Designing an antibody Fv against DNA polymerase mu

The target is therian DNA polymerase mu, possibly a single domain of it: GTPPSTRFPGVAIYLVEPRMGRSRRAFLTGLARSKGFRVLDACSSEATHVVMEETSAEEAVSWQERRMAAAPPGCTPPALLDISWLTESLGAGQPVPVECRHRLE

The starting Fv, with VH and VL each numbered sequentially: VH: EVQLVESGGGLVQPGGSLRLSCAASGFNLKYKRIHWVRQAPGKGLEWVASIYPSRGTIYYADSVKGRFTISADTSKNTAYLQMNSLRAEDTAVYYCARSEYKKGKEYSYAMAYWGQGTLVTVSS VL: DIQMTQSPSSLSASVGDRVTITCRASQDINNELAWYQQKPGKAPKLLIYSASSLESGVPSRFSGSRSGTDFTLTISSLQPEDFATYYCQQMFILNPPWTFGQGTKVEIK

A model of the two together, with the target as the first chain:
């Protein structure tokens, strides 16, 4: 069979701009993909882990509310996570468990 | 105006303990990453530890792991470095610094604010 | 850990000279490098962030550049007040410890 392009079923990452910046987002996307993570190019209902940098809980919840208003009914909302979840997972080479310190909400 | 003021340095014997304080003003320490950076006499800068208090995210340099503990008391707007089992190589000026998420052409972190340092001497 | 190899360790130059200082990162750190100036008995002062962005209040004779993992600080026309030691520091988001180069002492003749 065809070798899989991703290694971690159930993990689909979306990196939110603008507070991450275009170059930094592209760098992190490339690095994550090289380690077998699935990183979405666009925000879609497939996202399981939405990652933001330097974003307050209030900003994150507001973003989520706007997104869920446009989402198909019955979608499981993604985890809203600080950049530290991604950087710890990249360091480990696999998704780390989501802890309270990672959650924006 | 943002300020960081270190205190608590002094002379201590090897194996001893000392607690440094970094009193912050002009910002809420809870929402900023605070670092300790040391400089041995005549030597370069060495990053020691950091804390992001609101998330509880803490990191240490390998040279101090298990001996030093960074903490923060957000009600006093103060970060601390508890130094145990001190060694001669821990002799340094200890700086407190705040990193910033800076936007230029691109985003990155940099240590934009520094205290004036406090001297720790570990000697027999 | 990411090593920052800074060169030269010291240099002497005359007022008006163009001075360059380099740092090499042991791995790709994107543009996540800062430059600091430190005068004797003082805390470091941020000069450059994101490899090439000038900190507010820093004279325009200071500039930074990047080529891959090689980073350069340039002083286009050295002034007497530029006598100091200069440090690079990587603050790559993935990898604490956030390490400094060994420093470059700039002496004015």
């Amino acid at each position: 069979g065809t070798p899989p392009s991703t290694r971690f079923p159930g993990v689909a990452i979306y990196l939110v701009e603008p507070r991450m910046g275009r170059s930094r987002r592209a760098f992190l996307t490339g690095l994550a993909r090289s380690k077998g993570f699935r990183v979405l190019d666009a925000c879609s209902s497939e996202a399981t882990h939405v990652v933001m940098e330097e974003t307050s809980a209030e900003e994150a919840v507001s973003w989520q509310e706007r997104r869920m208003a446009a989402a198909p009914p019955g979608c499981t909302p993604p985890a809203l996570l600080d950049i530290s979840w991604l950087t710890e997972s990249l360091g480990a080479g696999q998704p780390v468990p989501v802890e309270c310190r990672h959650r924006l909400e | 105006e943002v300020q960081l003021v270190e205190s608590g340095g002094g002379l201590v014997q090897p194996g001893g303990s000392l607690r440094l304080s970094c009193a912050a003003s002009g910002f809420n320490l809870k929402y900023k990453r605070i670092h300790w950076v040391r400089q041995a006499p005549g030597k370069g800068l060495e990053w020691v530890a950091s804390i992001y208090p609101s998330r509880g995210t803490i990191y240490y340099a390998d040279s101090v792991k298990g001996r030093f503990t960074i903490s923060a008391d957000t009600s006093k707007n103060t970060a601390y470095l508890q130094m145990n089992s001190l060694r001669a190589e821990d002799t340094a000026v200890y700086y407190c610094a705040r990193s910033e998420y800076k936007k230029g052409k691109e985003y990155s972190y940099a240590m934009a604010y520094w205290g004036q340092g406090t001297l720790v001497t570990v000697s027999s | 850990d990411i090593q920052m190899t800074q060169s030269p360790s010291s240099l002497s130059a005359s007022v008006g000279d163009r001075v360059t200082i380099t740092c090499r990162a042991s791995q790709d750190i994107n543009n996540e490098l800062a430059w600091y100036q430190q005068k004797p008995g003082k805390a470091p002062k941020l000069l450059i962030y994101s490899a090439s962005s000038l900190e507010s209040g820093v004279p325009s004779r200071f500039s930074g550049s990047r080529s891959g993992t090689d980073f350069t600080l340039t002083i286009s026309s050295l002034q007497p007040e530029d006598f100091a030691t200069y440090y690079c520091q990587q603050m790559f988001i993935l990898n604490p410890p956030w390490t400094f180069g060994q420093g470059t002492k700039v002496e004015i003749k």

Every structure here is computed, as is every verdict on whether binding rises, falls or stays put.

1. We begin with Y52N and G56F in VH CDR-H2, where neither Tyr52 nor Gly56 steadily touches the target. Provided both mutations are present, the predicted hold on the target tightens, and this becomes the working design. Phe56 packs on target Arg101, and VH Arg55 gains a hydrogen bond to that residue's backbone, while Asn52 makes no steady contact. The added aromatic surface may help, but we cannot divide the credit.

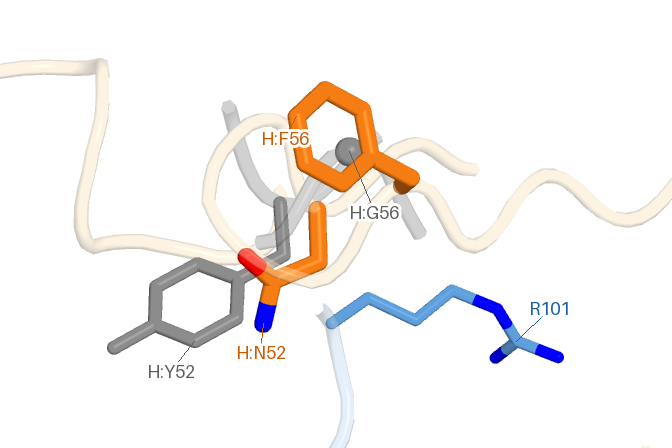
VH G56F and Y52N with target Arg101, showing old side chains in gray, new ones in orange and the target in blue. In every panel, a dashed line is a polar contact in that particular model; the text follows the consensus of the predictions, so the two can differ.

2. Next come VH Y101R and VL F92W. Tyr101, in CDR-H3, hydrogen-bonds to target Glu53 and the backbone of Arg19 and Met20; Phe92, in CDR-L3, rests on target Phe27. Bearing these substitutions, the binder is predicted to bind far less strongly. Trp92 packs on target Arg24 and Phe27. Arg101 forms a salt bridge with target Glu53 but also approaches Arg24, so repulsion may outweigh the gain.

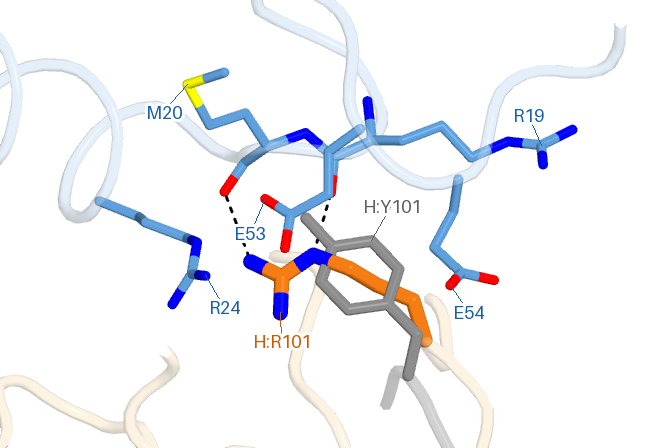
VH Y101R with target Arg19, Met20, Arg24, Glu53 and Glu54.

3. Now we pair VH Y107S with VL F92L. Tyr107 lies against the target loop from Arg19 to Gly21, and Phe92 against target Phe27. In the prediction, this candidate is a much worse binder than the working design. Leu92 still reaches Phe27, but Ser107 only grazes the target, probably because serine cannot cover the surface a ring does.

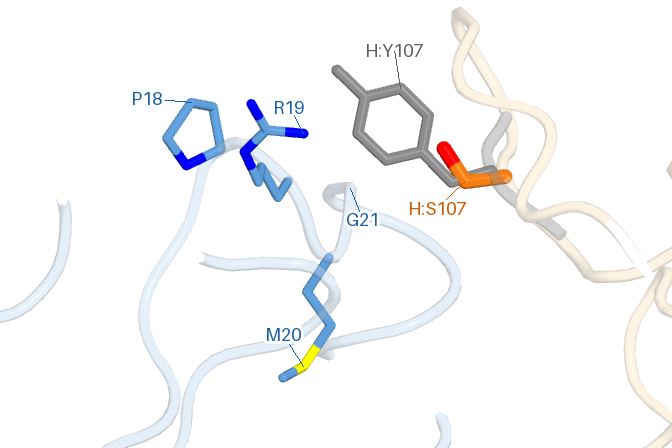
VH Y107S with target Pro18 through Gly21.

4. Consider VL E32D and F92Y. Glu32, in CDR-L1, forms a salt bridge with target Arg24, and Phe92 touches target Phe27. The predicted affinity roughly equals that of the working design, which we keep. Both contacts survive, suggesting that a shorter acid and an extra ring hydroxyl are tolerated.

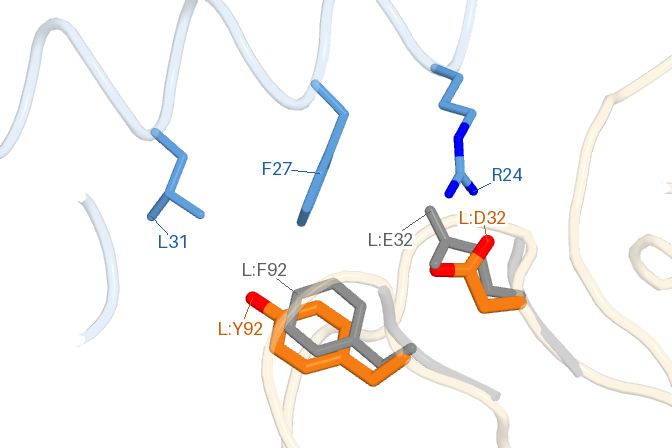
VL F92Y and E32D with target Arg24, Phe27 and Leu31.

5. VL M91N and P97V alter CDR-L3 residues with no steady target contact. With both present, the modelled hold tightens, and we carry them forward in the working design. Neither new residue contacts the target steadily, yet the interface shifts. VH Lys30 and Arg33 form salt bridges with target Glu58 and Glu54 respectively, and VH Tyr31 packs on target Ser56. Meanwhile, VH Arg55 leaves target Asp82, and VH Phe56 leaves target Arg101. The effect is presumably indirect, perhaps through loop shape.

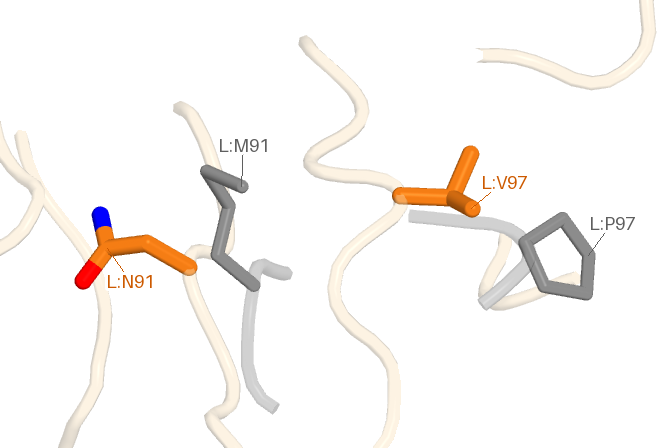
VL M91N and P97V, with no target residue close enough to draw.

6. We turn to VH T57S and K105E. Thr57 just brushes target Asp82, and Lys105 brushes target Pro18 and Gly21. So substituted, the binder is expected to bind less strongly. Neither replacement keeps a steady contact, and the target contacts just gained by VH Lys30, Tyr31 and Arg33 disappear. Even marginal residues may influence how the Fv sits.

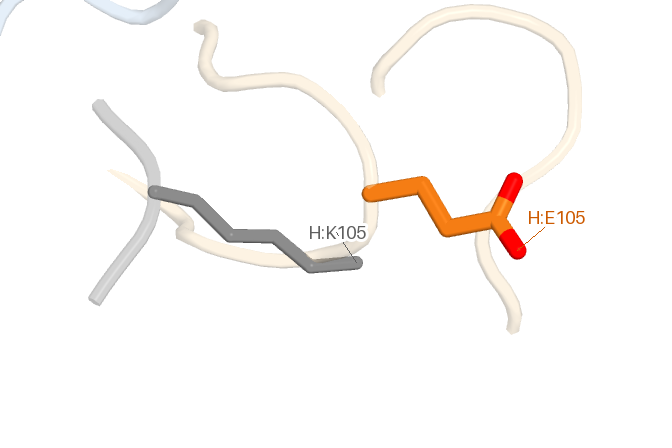
VH K105E, with the old binder laid onto the new pose and no target residue near enough to draw.

7. This candidate combines VH S54A and VL I93S. Ser54 packs on target Ser56, and Ile93 on target Arg24. It comes out as a far worse predicted binder than the working design. No reliable pose emerges, so we cannot read new contacts; losing isoleucine's nonpolar bulk or serine's hydroxyl could be responsible.

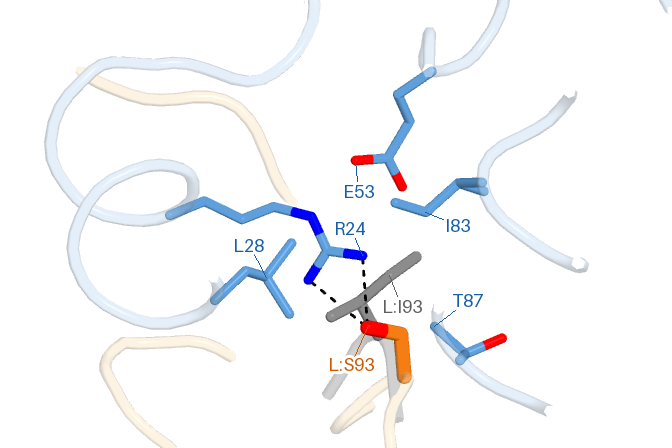
VL I93S with target Arg24, Leu28, Glu53, Ile83 and Thr87.

8. Here we have VH K30R and E106K. Lys30 pairs with target Glu58, while Glu106 skims target Pro18 through Gly21. The computed affinity trails the working design's by a wide margin. Arg30 has no steady contact, and Lys106 packs on target Gly21. Reversing a charge beside this arginine-rich stretch of the target is a plausible cause, though untested alone.

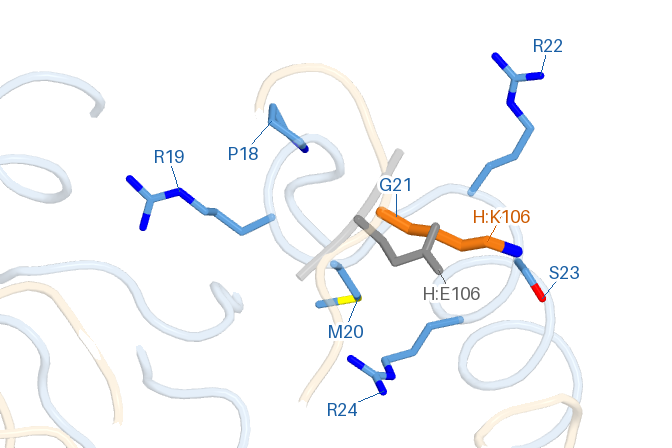
VH E106K with target Pro18 through Arg24.

9. VH K30H and VL L94H replace the lysine paired with target Glu58 and a leucine lying against target Leu28 and Thr87. With these histidines, the predicted hold loosens greatly. His30 makes no steady contact, His94 sits on target Leu31 and Leu90, and VH Tyr107 loses its backbone hydrogen bond to target Arg24. A polar ring probably suits those leucines poorly.

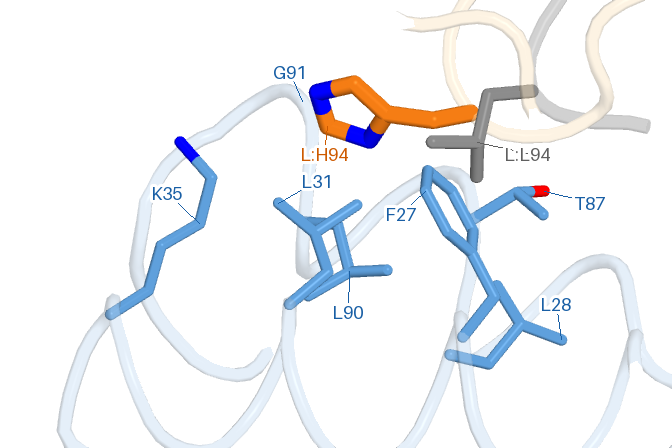
VL L94H with target Phe27, Leu28, Leu31, Thr87 and Leu90.

10. Take VH Y31R with VL E32P. Tyr31 rests on target Ser56, and Glu32 pairs with target Arg24. Carrying both, the binder is modelled to bind far less strongly, and no dependable pose is found. Proline cannot make the salt bridge and may distort CDR-L1, although Arg31 could also contribute.

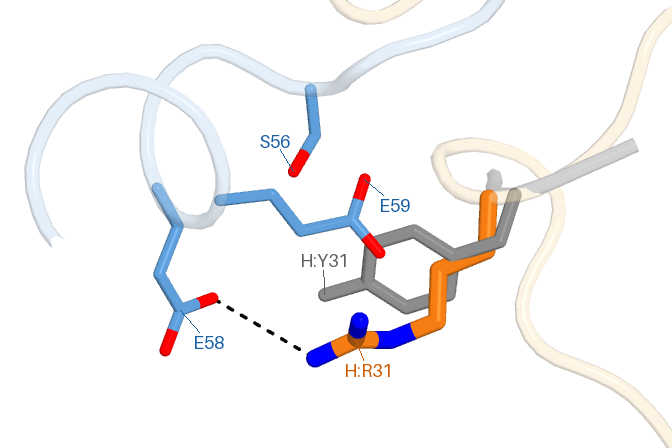
VH Y31R with target Ser56, Glu58 and Glu59.

11. VH S54D and VL E32R change the residues touching target Ser56 and Arg24, respectively. This candidate is predicted to be a much poorer binder than the working design, and its placement is uncertain. Arg32 would face another arginine, and Asp54 would lie near target Glu58, so either could introduce repulsion.

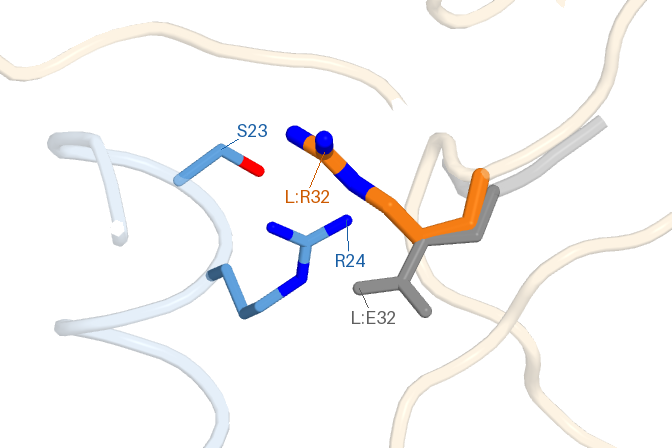
VL E32R with target Ser23 and Arg24, the variant laid onto the earlier design's pose.

12. Now to VH Y107F and Y109H. Tyr107 packs on target Glu54, and its backbone hydrogen-bonds to target Arg19 and Arg24. Tyr109 packs on target Arg24, Glu53 and Glu54, hydrogen-bonding to both acids. The expected affinity falls short of the working design's. Phe107 loses the Arg19 bond, while His109 loses the Glu54 bond and packs only on Glu54. Tyrosine's reach and hydroxyl seem useful in at least one position.

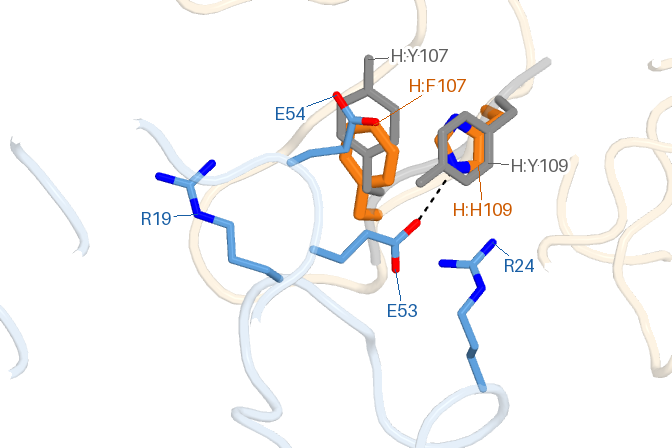
VH Y107F and Y109H with target Arg19, Arg24, Glu53 and Glu54.

13. VH Y107V replaces that same tyrosine, which touches target Arg19, Arg24 and Glu54, and VL N31H replaces an asparagine grazing target Ser23. Given both, the computed hold loosens sharply. His31 hydrogen-bonds to Ser23, but Val107 only packs on Arg24, and VH Lys30, Tyr31 and Arg33 lose their contacts. As with serine, a small residue at 107 seems inadequate.

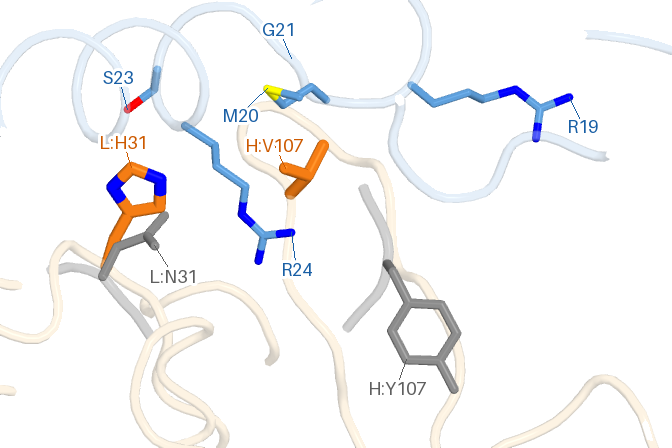
VH Y107V and VL N31H with target Arg19 through Gly21, Ser23 and Arg24, the old binder laid onto the new pose.

14. We next try VH R55Y and VL I93Q. Arg55 packs on target Thr55 and Leu104 and hydrogen-bonds to the Arg103 backbone; Ile93 touches target Arg24. With these substitutions, predicted binding is far weaker, and the model settles on no trustworthy pose. Both polar replacements for Ile93 have now fared badly, though losing the flexible, charged Arg55 may matter too.

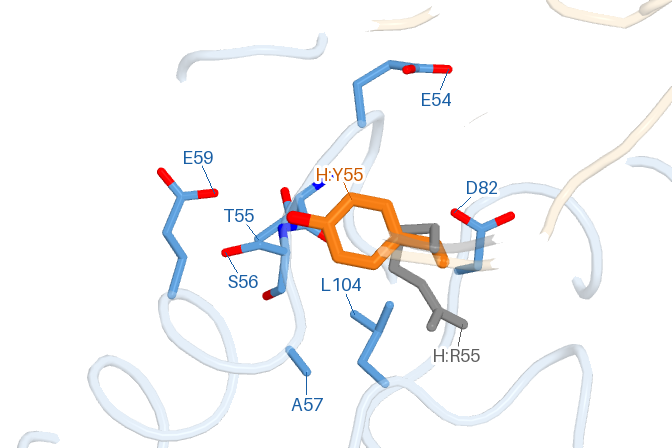
VH R55Y with target Glu54 through Ala57, Asp82 and Leu104, the variant laid onto the earlier design's pose.

15. VH Y107H and VL E32R both change partners of target Arg24, which bonds to Tyr107's backbone and Glu32's carboxylate. The candidate is a far worse binder than the working design in the prediction, with no credible pose. Repulsion between Arg32 and Arg24 is again plausible, so we learn little about histidine itself.

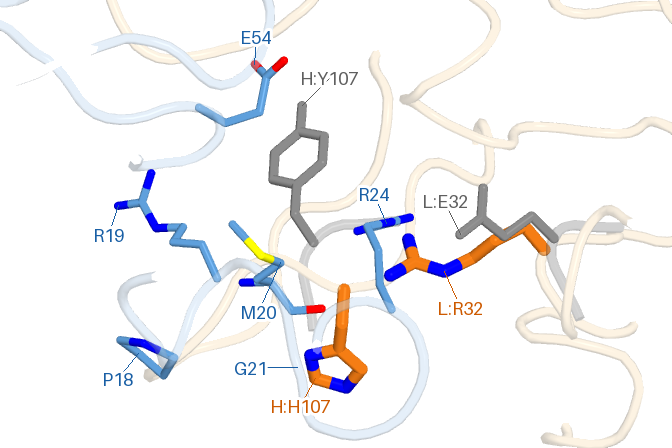
VH Y107H and VL E32R with target Pro18 through Gly21, Arg24 and Glu54, the variant laid onto the earlier design's pose.

16. Consider VH Y101L with VL E32G. Tyr101 now packs on target Pro18 and Arg19, and Glu32 pairs with target Arg24. The modelled affinity lags far behind the working design's. Leu101 keeps only Arg19 and Gly32 has no steady contact, though VH Arg55 regains its salt bridge with target Asp82. Every candidate lacking an acid at VL 32 has fared badly, which points toward that charge.

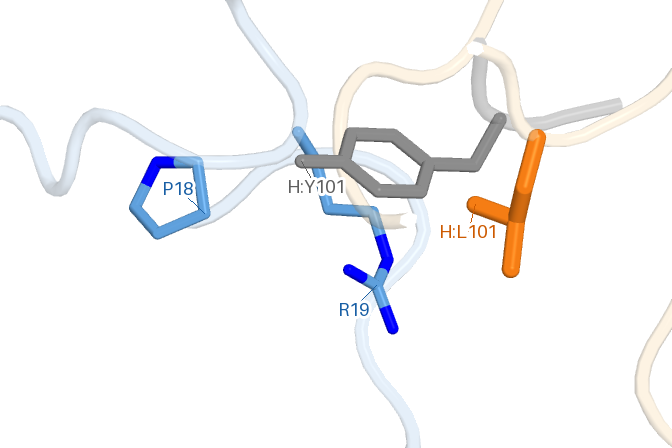
VH Y101L with target Pro18 and Arg19.

17. VH K30N and R55K change the lysine paired with target Glu58 and the arginine touching target Thr55, Arg103 and Leu104. Provided both are present, the predicted hold stays about the same, and the working design stands. Asn30 has no steady contact, while Lys55 packs on Leu104 and hydrogen-bonds to its backbone. The Glu58 salt bridge thus looks dispensable, which casts suspicion on VH E106K and VL L94H in candidates 8 and 9.

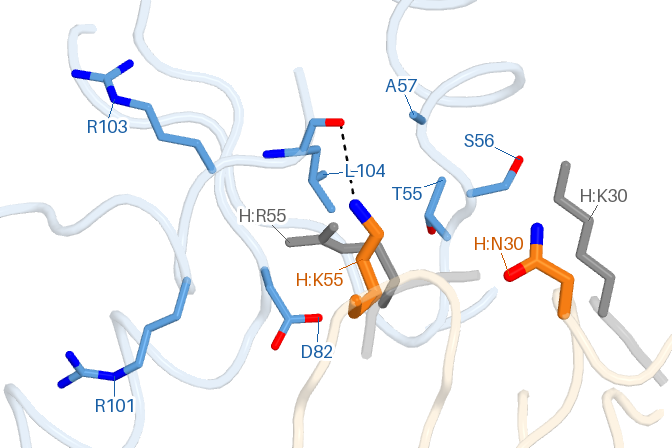
VH R55K and K30N with target Thr55, Ser56, Asp82, Arg103 and Leu104.

The best design is candidate 5, carrying VH Y52N and G56F with VL M91N and P97V. It is predicted to bind far better than the start, with moderate confidence in the modelled interface.

Its sequence is: VH: EVQLVESGGGLVQPGGSLRLSCAASGFNLKYKRIHWVRQAPGKGLEWVASINPSRFTIYYADSVKGRFTISADTSKNTAYLQMNSLRAEDTAVYYCARSEYKKGKEYSYAMAYWGQGTLVTVSS VL: DIQMTQSPSSLSASVGDRVTITCRASQDINNELAWYQQKPGKAPKLLIYSASSLESGVPSRFSGSRSGTDFTLTISSLQPEDFATYYCQQNFILNPVWTFGQGTKVEIK

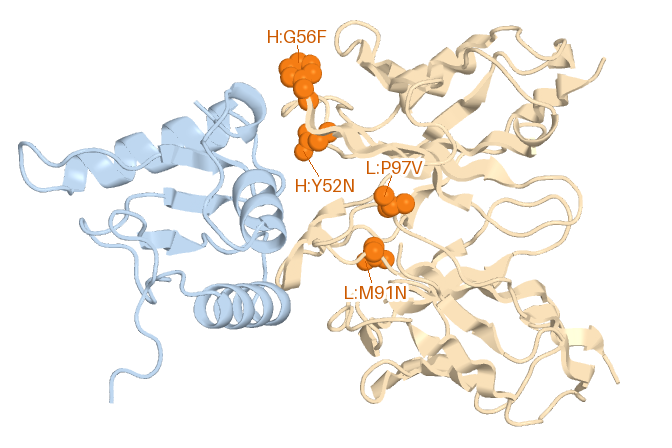
The final complex, with the target pale blue, the binder pale orange and side chains that differ from the start as orange spheres.

So what does this target want? Since mutations came in pairs, single-position preferences remain inferences. Around the helix bearing target Arg24, Phe27 and Leu28, the predictions favor an acid at VL 32, phenylalanine or tyrosine at VL 92, and nonpolar side chains at VL 93 and 94. Across the target's Pro18 and Arg19 loop and its Glu53 and Glu54 pair, they favor tyrosines at VH 101, 107 and 109, with VH Arg33 and Asn52 also engaging Glu54. Near target Ser56 they support keeping VH Tyr31 and Ser54, and beside target Leu104, arginine or lysine at VH 55. They also favor keeping VL Asn91 and Val97, which appear to act indirectly. They argue against new positive charge near target Arg24, small residues at VH 107, and polar replacements at VL 93 and 94.